Target, ACT domain-containing protein from Actinomycetota (the sequence may be one domain of it): MSGPRGEARITNIDGHDIDVPPANHMLVVHNDDQPGQIGFVGTVLGDAGVNINDMHVGRSDKGATMVLAIGSPVPPEVLDRLRAADGILSVYALTG
Starting binder, a 76-residue minibinder and the first parent sequence: HIIKHKGYIITASLEKDKDGTVRASITLEAPKSKLSKKEPYTMLLLNFINRFLLTKDKSPEKFYKEIEEFVRKNIQ

A model of the two together, with the target as the first chain:
């Protein structure tokens, strides 16, 4: 049923202390750390049918970074919606 | 493991914990003249690490050799 636990973790990205497993699909969202940004990203992805398997938020003096392990690729139009939103500074889609 | 390349300083580590968990980290310091490259190159390195950790062979020696080759080919 279950596979081995604790095989691999990404634990720091450029000073942000995170704890995310590697994933075939990842989304990295840099944002202005205002209330509601996590909820907004979650709603946009949920409306597009994209499951979020894990999420970690790292904070810095310049904002926040969300690192999301997701179950499916994010459609290009959804990426454009995220990038166009106020308070979203950049969005990177990573594939394994 | 520290890679100095074209004014960038990349610090990368891959270590195994006592419970067998492999943990990876990455930091990129960009020179003042190339600060706009810091975020995109950090994401490029993150993608490399993510792909490496999805493979079967997660040895630190292989990781350090491959990330150095990747940096020298792709970071400018």
């Amino acid at each position: 049923m279950s596979g081995p636990r604790g095989e691999a973790r990404i634990t720091n990205i450029d000073g942000h202390d995170i704890d995310v497993p590697p994933a075939n699909h990842m989304l990295v969202v840099h944002n202005d750390d205002q209330p509601g940004q996590i909820g907004f990203v979650g709603t946009v992805l949920g409306d597009a049918g994209v499951n979020i398997n894990d999420m970690h938020v790292g904070r810095s003096d310049k904002g926040a970074t969300m690192v999301l392990a997701i179950g499916s690729p994010v459609p290009p139009e959804v990426l454009d919606r995220l990038r166009a939103a106020d308070g979203i500074l950049s969005v990177y889609a990573l594939t394994g | 493991h520290i890679i100095k390349h074209k004014g960038y300083i990349i610090t990368a580590s891959l270590e195994k914990d006592k419970d067998g968990t492999v943990r990876a980290s990455i930091t990129l310091e960009a020179p003042k003249s190339k600060l706009s490259k810091k975020e995109p190159y950090t994401m490029l390195l993150l993608n490399f690490i993510n792909r490496f950790l999805l493979t079967k062979d997660k040895s630190p020696e292989k990781f350090y050799k491959e990330i150095e080759e990747f940096v020298r080919k792709n970071i400018q």
The structures and binding effects described here were all computed by structure-based prediction; none was measured.

The first candidate carried two substitutions in helix 1 of the binder, phenylalanine in place of Leu53 and alanine in place of Leu54, and was predicted to bind far worse than the parent sequence. In the parent, Leu53 packed on the target's Ala8 and Pro22, and Leu54 on Pro22, Ala23 and Gly96. The altered binder could not be placed on the target with confidence, so its new contacts cannot be read. One likely factor is that alanine offers much less nonpolar surface than leucine, but the two effects were not separated. The parent was kept.

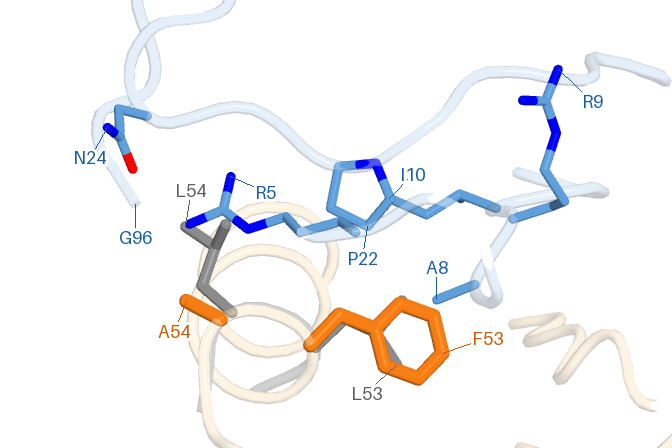
Close-up of phenylalanine in place of Leu53 and alanine in place of Leu54 (old side chains gray, new ones orange), with target residues including Ala8, Pro22 and Gly96 in blue. The close-ups each come from a single predicted structure, whose polar contacts are dashed; only those that persist from model to model count as bonds in the text.

The next candidate combined leucine in place of Ala24, in strand 3, with proline in place of Leu53, in helix 1. Its predicted affinity was far lower, and the parent stayed as it was. Ala24 had paired through its backbone with the target's Arg9 and Thr11, while Leu53 packed on Ala8 and Pro22. No dependable placement was found for the pair. Proline commonly disrupts helices, which may have contributed, although the larger residue at 24 cannot be excluded.

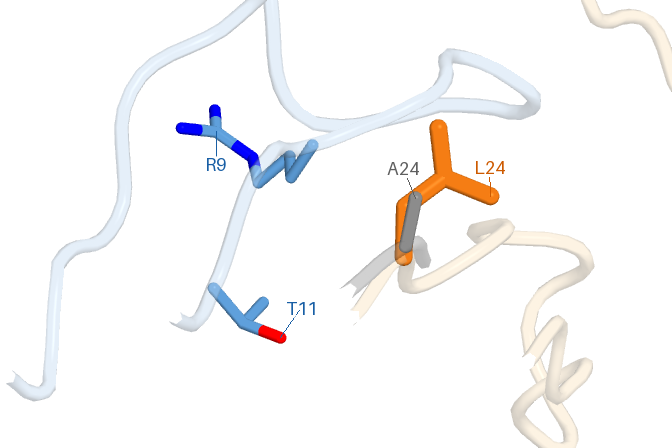
Close-up of leucine in place of Ala24, with the target's Arg9 and Thr11.

A further candidate placed arginine at Ala24 and valine at Leu46, the latter in helix 1. The modelled interface deteriorated greatly, and neither substitution was carried forward. Leu46 had packed on the target's Ile10, Ile13 and Leu94, a nonpolar group. The binding pose was again uncertain. Valine's smaller side chain may have filled that group less well, but arginine at 24 was tested at the same time and the contributions remain unresolved.

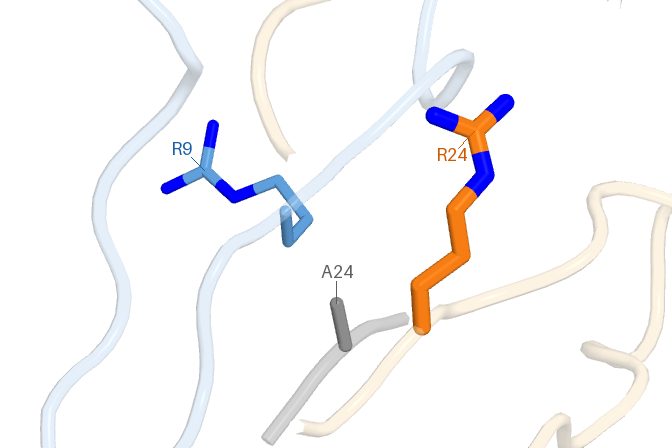
Close-up of arginine in place of Ala24, laid onto the earlier design's pose, with the target's Arg9.

Lysine in place of Pro40, in helix 1, was then tested alone. Predicted affinity was essentially unchanged, and the parent was retained. Both proline and lysine made only marginal contact with the target's Tyr92, which probably explains why the exchange mattered so little.

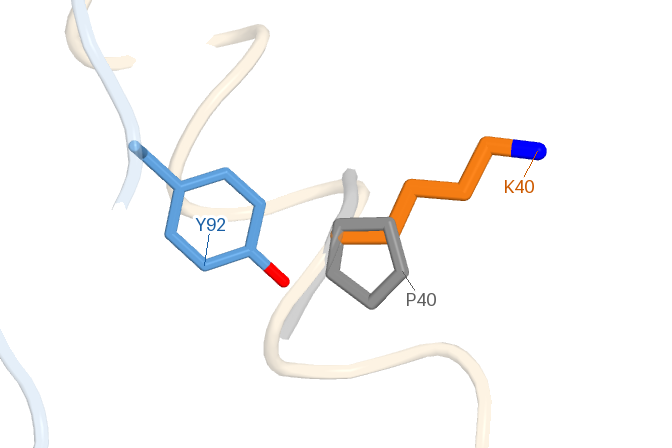
Close-up of lysine in place of Pro40, with the target's Tyr92.

Two more helix 1 substitutions followed together: valine in place of Ile49 and lysine in place of Arg51. The candidate was predicted to bind about as well as the parent, which was not replaced. Residue 49 grazed the target's Ile10 in either form, and residue 51 kept its packing on Gly96. Lysine retains the positive charge and much of the length of arginine, which may be why this contact survived.

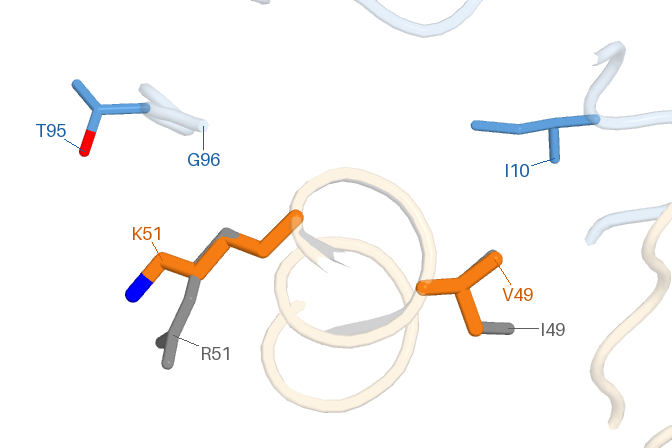
Close-up of lysine in place of Arg51 and valine in place of Ile49, with the target's Ile10, Thr95 and Gly96.

The next candidate had aspartate in place of Ser33, in a loop, and glutamate in place of Met43, in helix 1. It was predicted to bind far more tightly and became the new parent sequence. Met43 had packed on the target's Val28 and Tyr92. Glu43 kept the contact with Tyr92, formed a salt bridge with Arg83 and hydrogen-bonded through its side chain to the backbone of Ala93. Nearby, Thr42 and Leu46 gained packing on Tyr92, whereas Glu39 lost its hydrogen bonds to Ser90 and Tyr92. The opposite charges of Glu43 and Arg83 offer a plausible reason for the gain. Residue 33 had no steady target contact before or after, but the two substitutions were never tested apart.

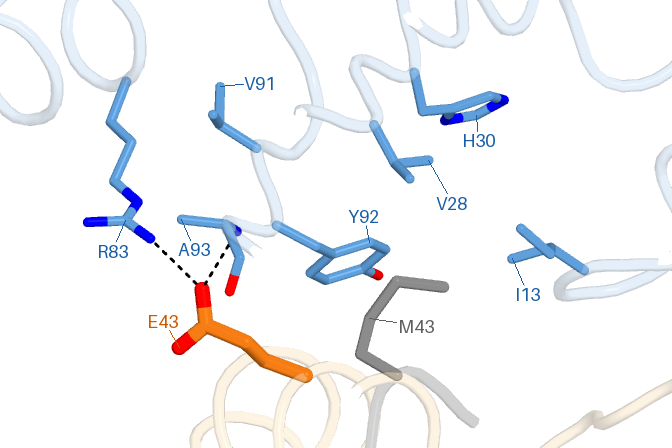
Close-up of glutamate in place of Met43, with target residues including Arg83, Tyr92 and Ala93.

Against this new parent, leucine in place of Arg51 was tested alone, and the candidate was predicted to bind far worse. The parent was kept. Arg51 had hydrogen-bonded to the backbone of the target's Thr95 and Gly96 and to the Thr95 side chain, besides packing on Gly96. The variant had no trustworthy pose. Leucine's side chain cannot form hydrogen bonds, a likely part of the loss.

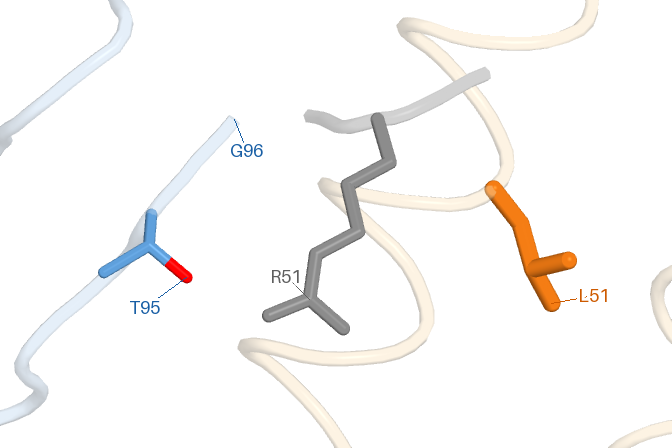
Close-up of leucine in place of Arg51, laid onto the earlier design's pose, with the target's Thr95 and Gly96.

Lysine in place of Leu46 was the next single substitution. Predicted affinity was far lower, and the parent did not change. Leu46 now packed on the target's Ile13, Tyr92 and Leu94; with lysine, the complex could not be modelled confidently. Placing a charged side chain among largely nonpolar neighbours is the probable difficulty.

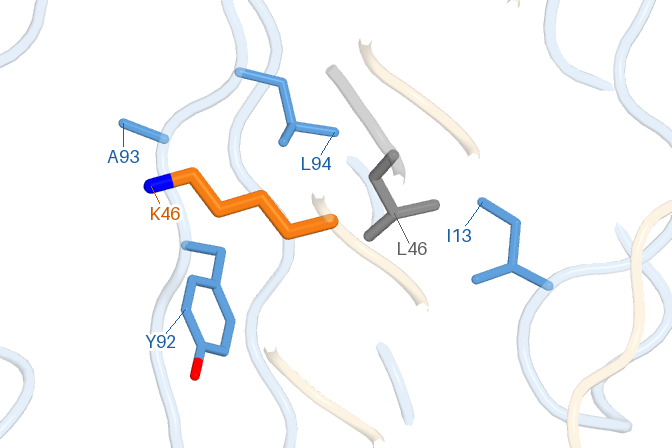
Close-up of lysine in place of Leu46, with the target's Ile13, Tyr92, Ala93 and Leu94.

The following candidate put methionine at Leu46 and glutamine at Asn50, both in helix 1. It was predicted to bind worse, and the parent stood. Met46 kept all the packing of Leu46. Gln50 reached the backbone of the target's Ala23, Asn24, Leu94 and Gly96, but lost the bond to the backbone of Thr95 and the packing on Pro22. Arg51 also lost its hydrogen bonds to Thr95, and binder Arg23 came near target Arg9, a pairing of like charges. These losses may have outweighed the new bonds, though the pair cannot be untangled.

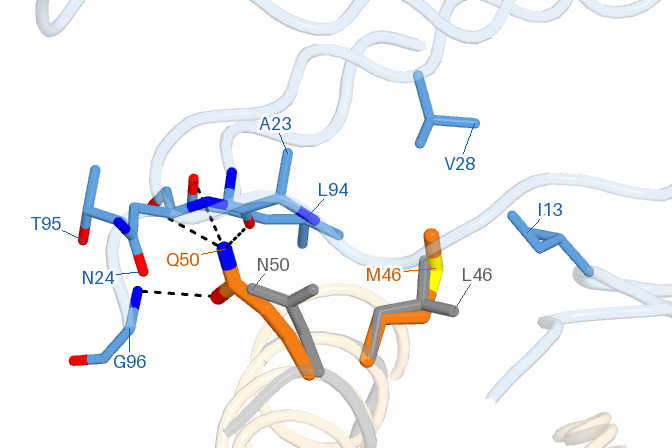
Close-up of glutamine in place of Asn50 and methionine in place of Leu46, with target residues including Ile13, Ala23, Leu94 and Thr95.

Phenylalanine in place of Ala24 was next combined with glutamine in place of Arg51. The modelled interface was worse, and the parent was left unaltered. Phe24 preserved the backbone pairing with the target's Arg9 and Thr11. Gln51 still packed on Gly96 and bonded to the backbone of Thr95, but lost the bonds to the Gly96 backbone and the Thr95 side chain. That reduced hydrogen bonding may have contributed; any cost of the bulky residue at 24 was not isolated.

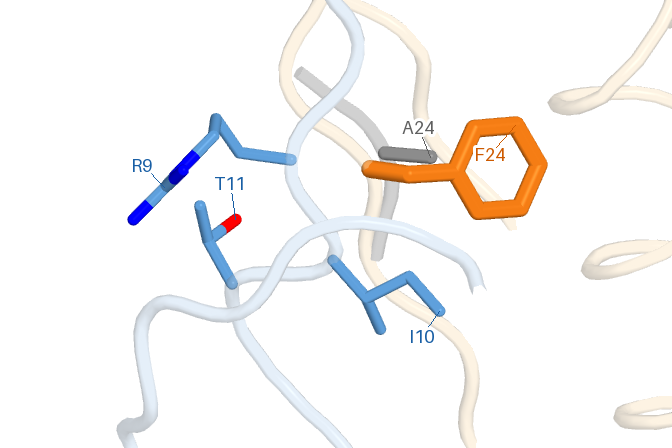
Close-up of phenylalanine in place of Ala24, with the target's Arg9, Ile10 and Thr11.

Serine in place of Thr27, in strand 3, was tested alone. This candidate was predicted to bind better and became the new parent sequence. Thr27 had made only glancing contact with the target's Asn12, Asp14 and Gly15, whereas Ser27 packed on Asp14. Serine is smaller but keeps the hydroxyl group, which may have suited this polar spot.

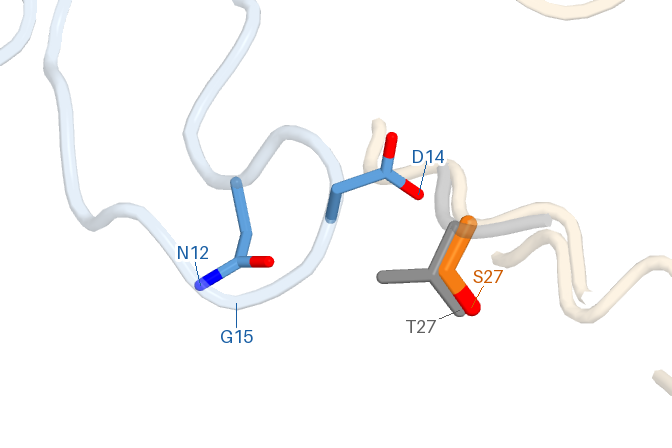
Close-up of serine in place of Thr27, with the target's Asn12, Asp14 and Gly15.

From this parent, asparagine in place of Thr21, in strand 3, was paired with isoleucine in place of Leu53. Predicted affinity was far lower, and both were dropped. Asn21 exchanged packing on the target's Glu7 for a side-chain hydrogen bond to that residue's backbone. Ile53 kept the packing of Leu53 on Ala8, Ile10 and Pro22. The contacts therefore do not explain the large loss.

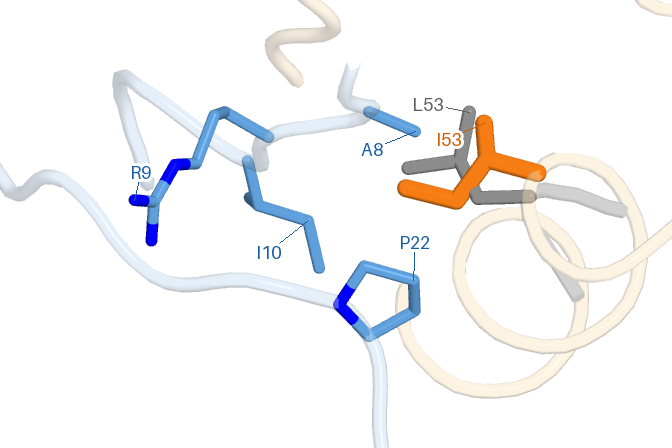
Close-up of isoleucine in place of Leu53, with the target's Ala8, Arg9, Ile10 and Pro22.

Tyrosine in place of Lys38 and lysine in place of Glu43, both in helix 1, were then introduced together. The candidate was predicted to bind far more weakly, so the parent was retained. Lys38 had formed a salt bridge with the target's Asp14, and Glu43 one with Arg83. No reliable pose was obtained. Tyrosine is normally uncharged, and lysine has the same charge as Arg83, so both salt bridges would be expected to disappear.

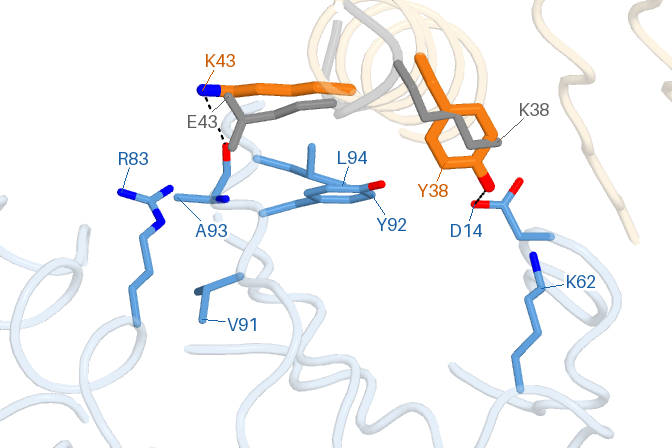
Close-up of lysine in place of Glu43 and tyrosine in place of Lys38, with target residues including Asp14, Arg83 and Tyr92.

Serine in place of Gly20, in strand 3, left predicted affinity much the same, and the parent was not replaced. Gly20 had brushed the target's Gly6 and Glu7; Ser20 touched only Glu7, and just as lightly. Such slight contact is consistent with a neutral result.

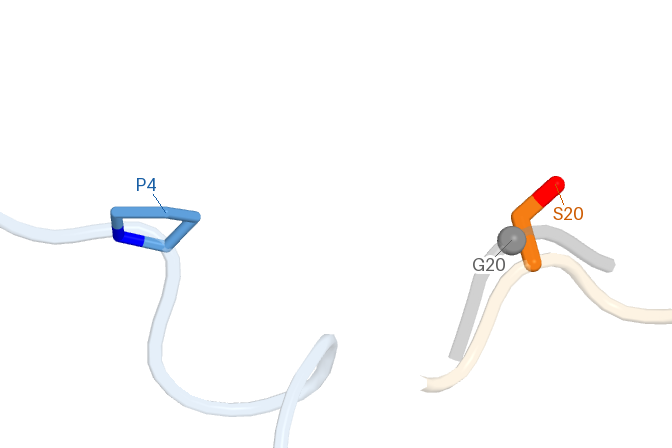
Close-up of serine in place of Gly20, with the target's Pro4.

Proline in place of Val22, also in strand 3, produced no appreciable change in predicted binding, and the parent was kept. Val22 had paired through its backbone with the target's Glu7 and Arg9. Pro22 retained only the Arg9 pairing but packed on Ala8. The new packing may have offset the lost hydrogen bonding.

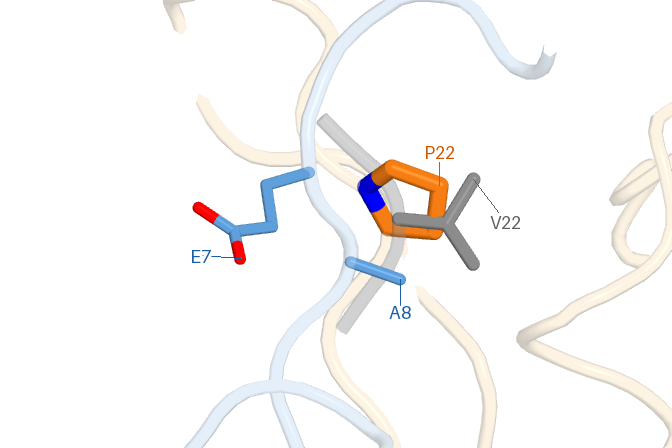
Close-up of proline in place of Val22, with the target's Glu7 and Ala8.

Valine in place of Ile26, another strand 3 residue, was predicted to bind worse, and the parent was unchanged. Both residues paired through the backbone with the target's Asn12 and Asp14. The listed contacts were identical and leave the loss unexplained.

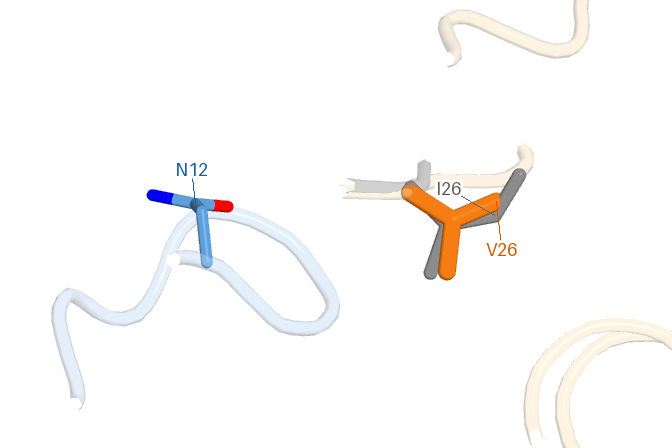
Close-up of valine in place of Ile26, with the target's Asn12.

The next candidate joined proline in place of Ser25, in strand 3, with arginine in place of Glu39, in helix 1. It was predicted to bind far worse and was not carried forward. Pro25 lost the firm packing of Ser25 on the target's Asn12. Arg39 still packed on Ser90 and Tyr92 and added a hydrogen bond to the backbone of Leu89. Elsewhere, a backbone bond from Ala24 to Thr11, the pairing of Ile26 with Asp14 and the Lys38–Asp14 salt bridge were lost, while Arg23 gained a salt bridge with Asp19. Proline's inability to donate a backbone hydrogen bond may have disturbed the strand, but the candidate does not separate its effect from that of Arg39.

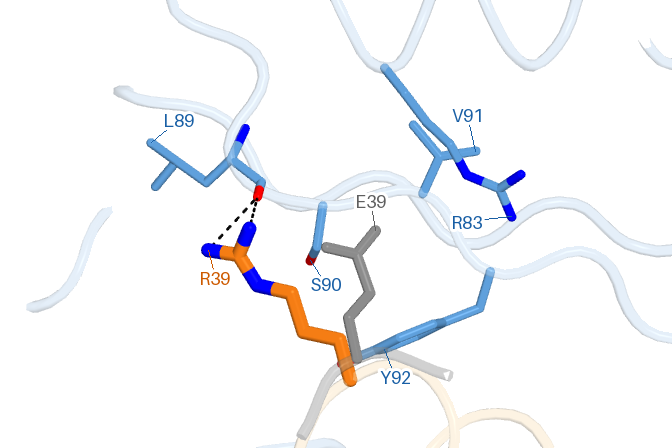
Close-up of arginine in place of Glu39, with target residues including Arg83, Leu89, Ser90 and Tyr92.

Asparagine in place of Arg23, in strand 3, was tested with lysine in place of Thr42, in helix 1. The modelled interface deteriorated severely, and the parent remained. Asn23 kept the packing on the target's Thr11. Lys42 packed on Asp14 and Tyr92, formed a salt bridge with Asp14 and hydrogen-bonded to Tyr92, but the salt bridge from Lys38 to Asp14 was lost. The new contact thus seems to have replaced an existing one, which does not by itself account for so large a drop.

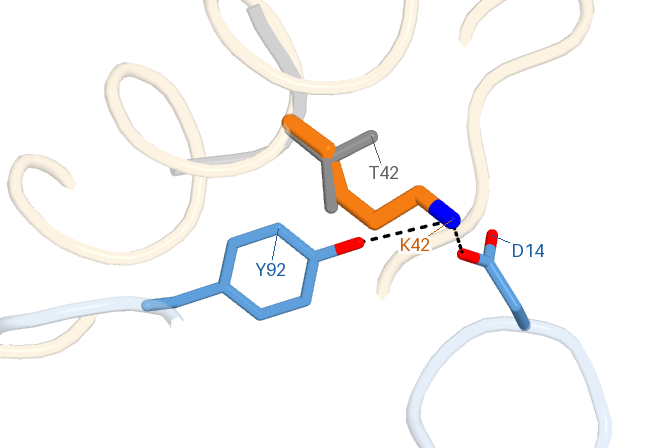
Close-up of lysine in place of Thr42, with the target's Asp14 and Tyr92.

Isoleucine in place of Lys38 was tested alone and was predicted to bind far more weakly; the parent was kept. Lys38 had formed the salt bridge with the target's Asp14, whereas Ile38 made no steady contact. Arg23 gained a salt bridge with Asp19, evidently without compensating. The loss of a charge opposite Asp14 is the likeliest reason.

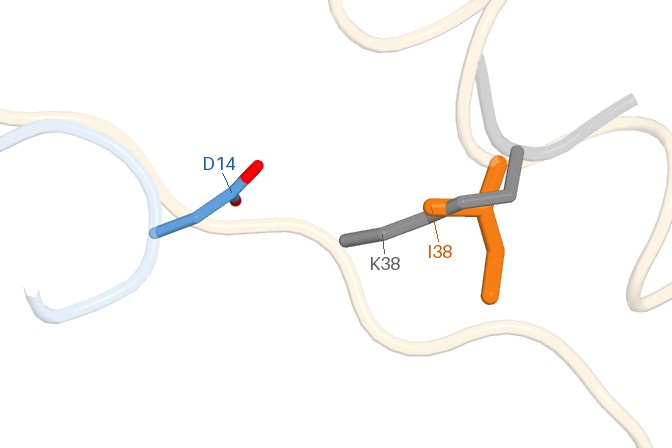
Close-up of isoleucine in place of Lys38, with the target's Asp14.

The overall best was therefore the parent carrying aspartate at 33, glutamate at 43 and serine at 27, predicted to bind far more tightly than the starting binder: HIIKHKGYIITASLEKDKDGTVRASISLEAPKDKLSKKEPYTELLLNFINRFLLTKDKSPEKFYKEIEEFVRKNIQ

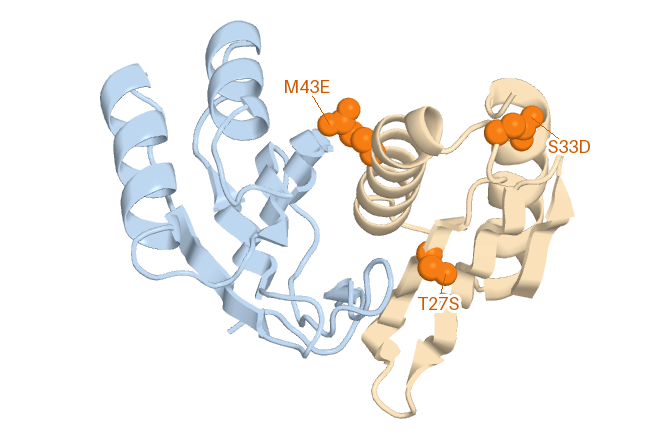
The whole final complex, with the target pale blue, the binder pale orange and the side chains that differ from the start shown as orange spheres.

Taken together, the predictions favored a binder that presents a strand and a helix to this target. Along strand 3, the backbone at positions 22, 24, 26 and 28 meets the stretch from Glu7 to Asp14. Small Ala24 was favored, though its larger replacements were always tested with other substitutions; Ile26 was preferred to valine, and serine suited position 27. On helix 1, charge should match the target: a positive residue at 38 for Asp14, and a negative one at 43 for Arg83, the latter supported only by paired substitutions. Position 46 called for a nonpolar side chain, with leucine the best found and lysine strongly disfavored. Position 51 favored a long, polar side chain able to hydrogen-bond near Thr95 and Gly96; lysine was tolerated in the starting background, but leucine was not. Leucine also appeared best at 53, although every alternative there came with a second substitution. Positions 20, 22 and 40 each tolerated the one replacement tested. The main things to avoid were losing the charge at 38, burying a charge at 46 and removing hydrogen-bonding ability at 51.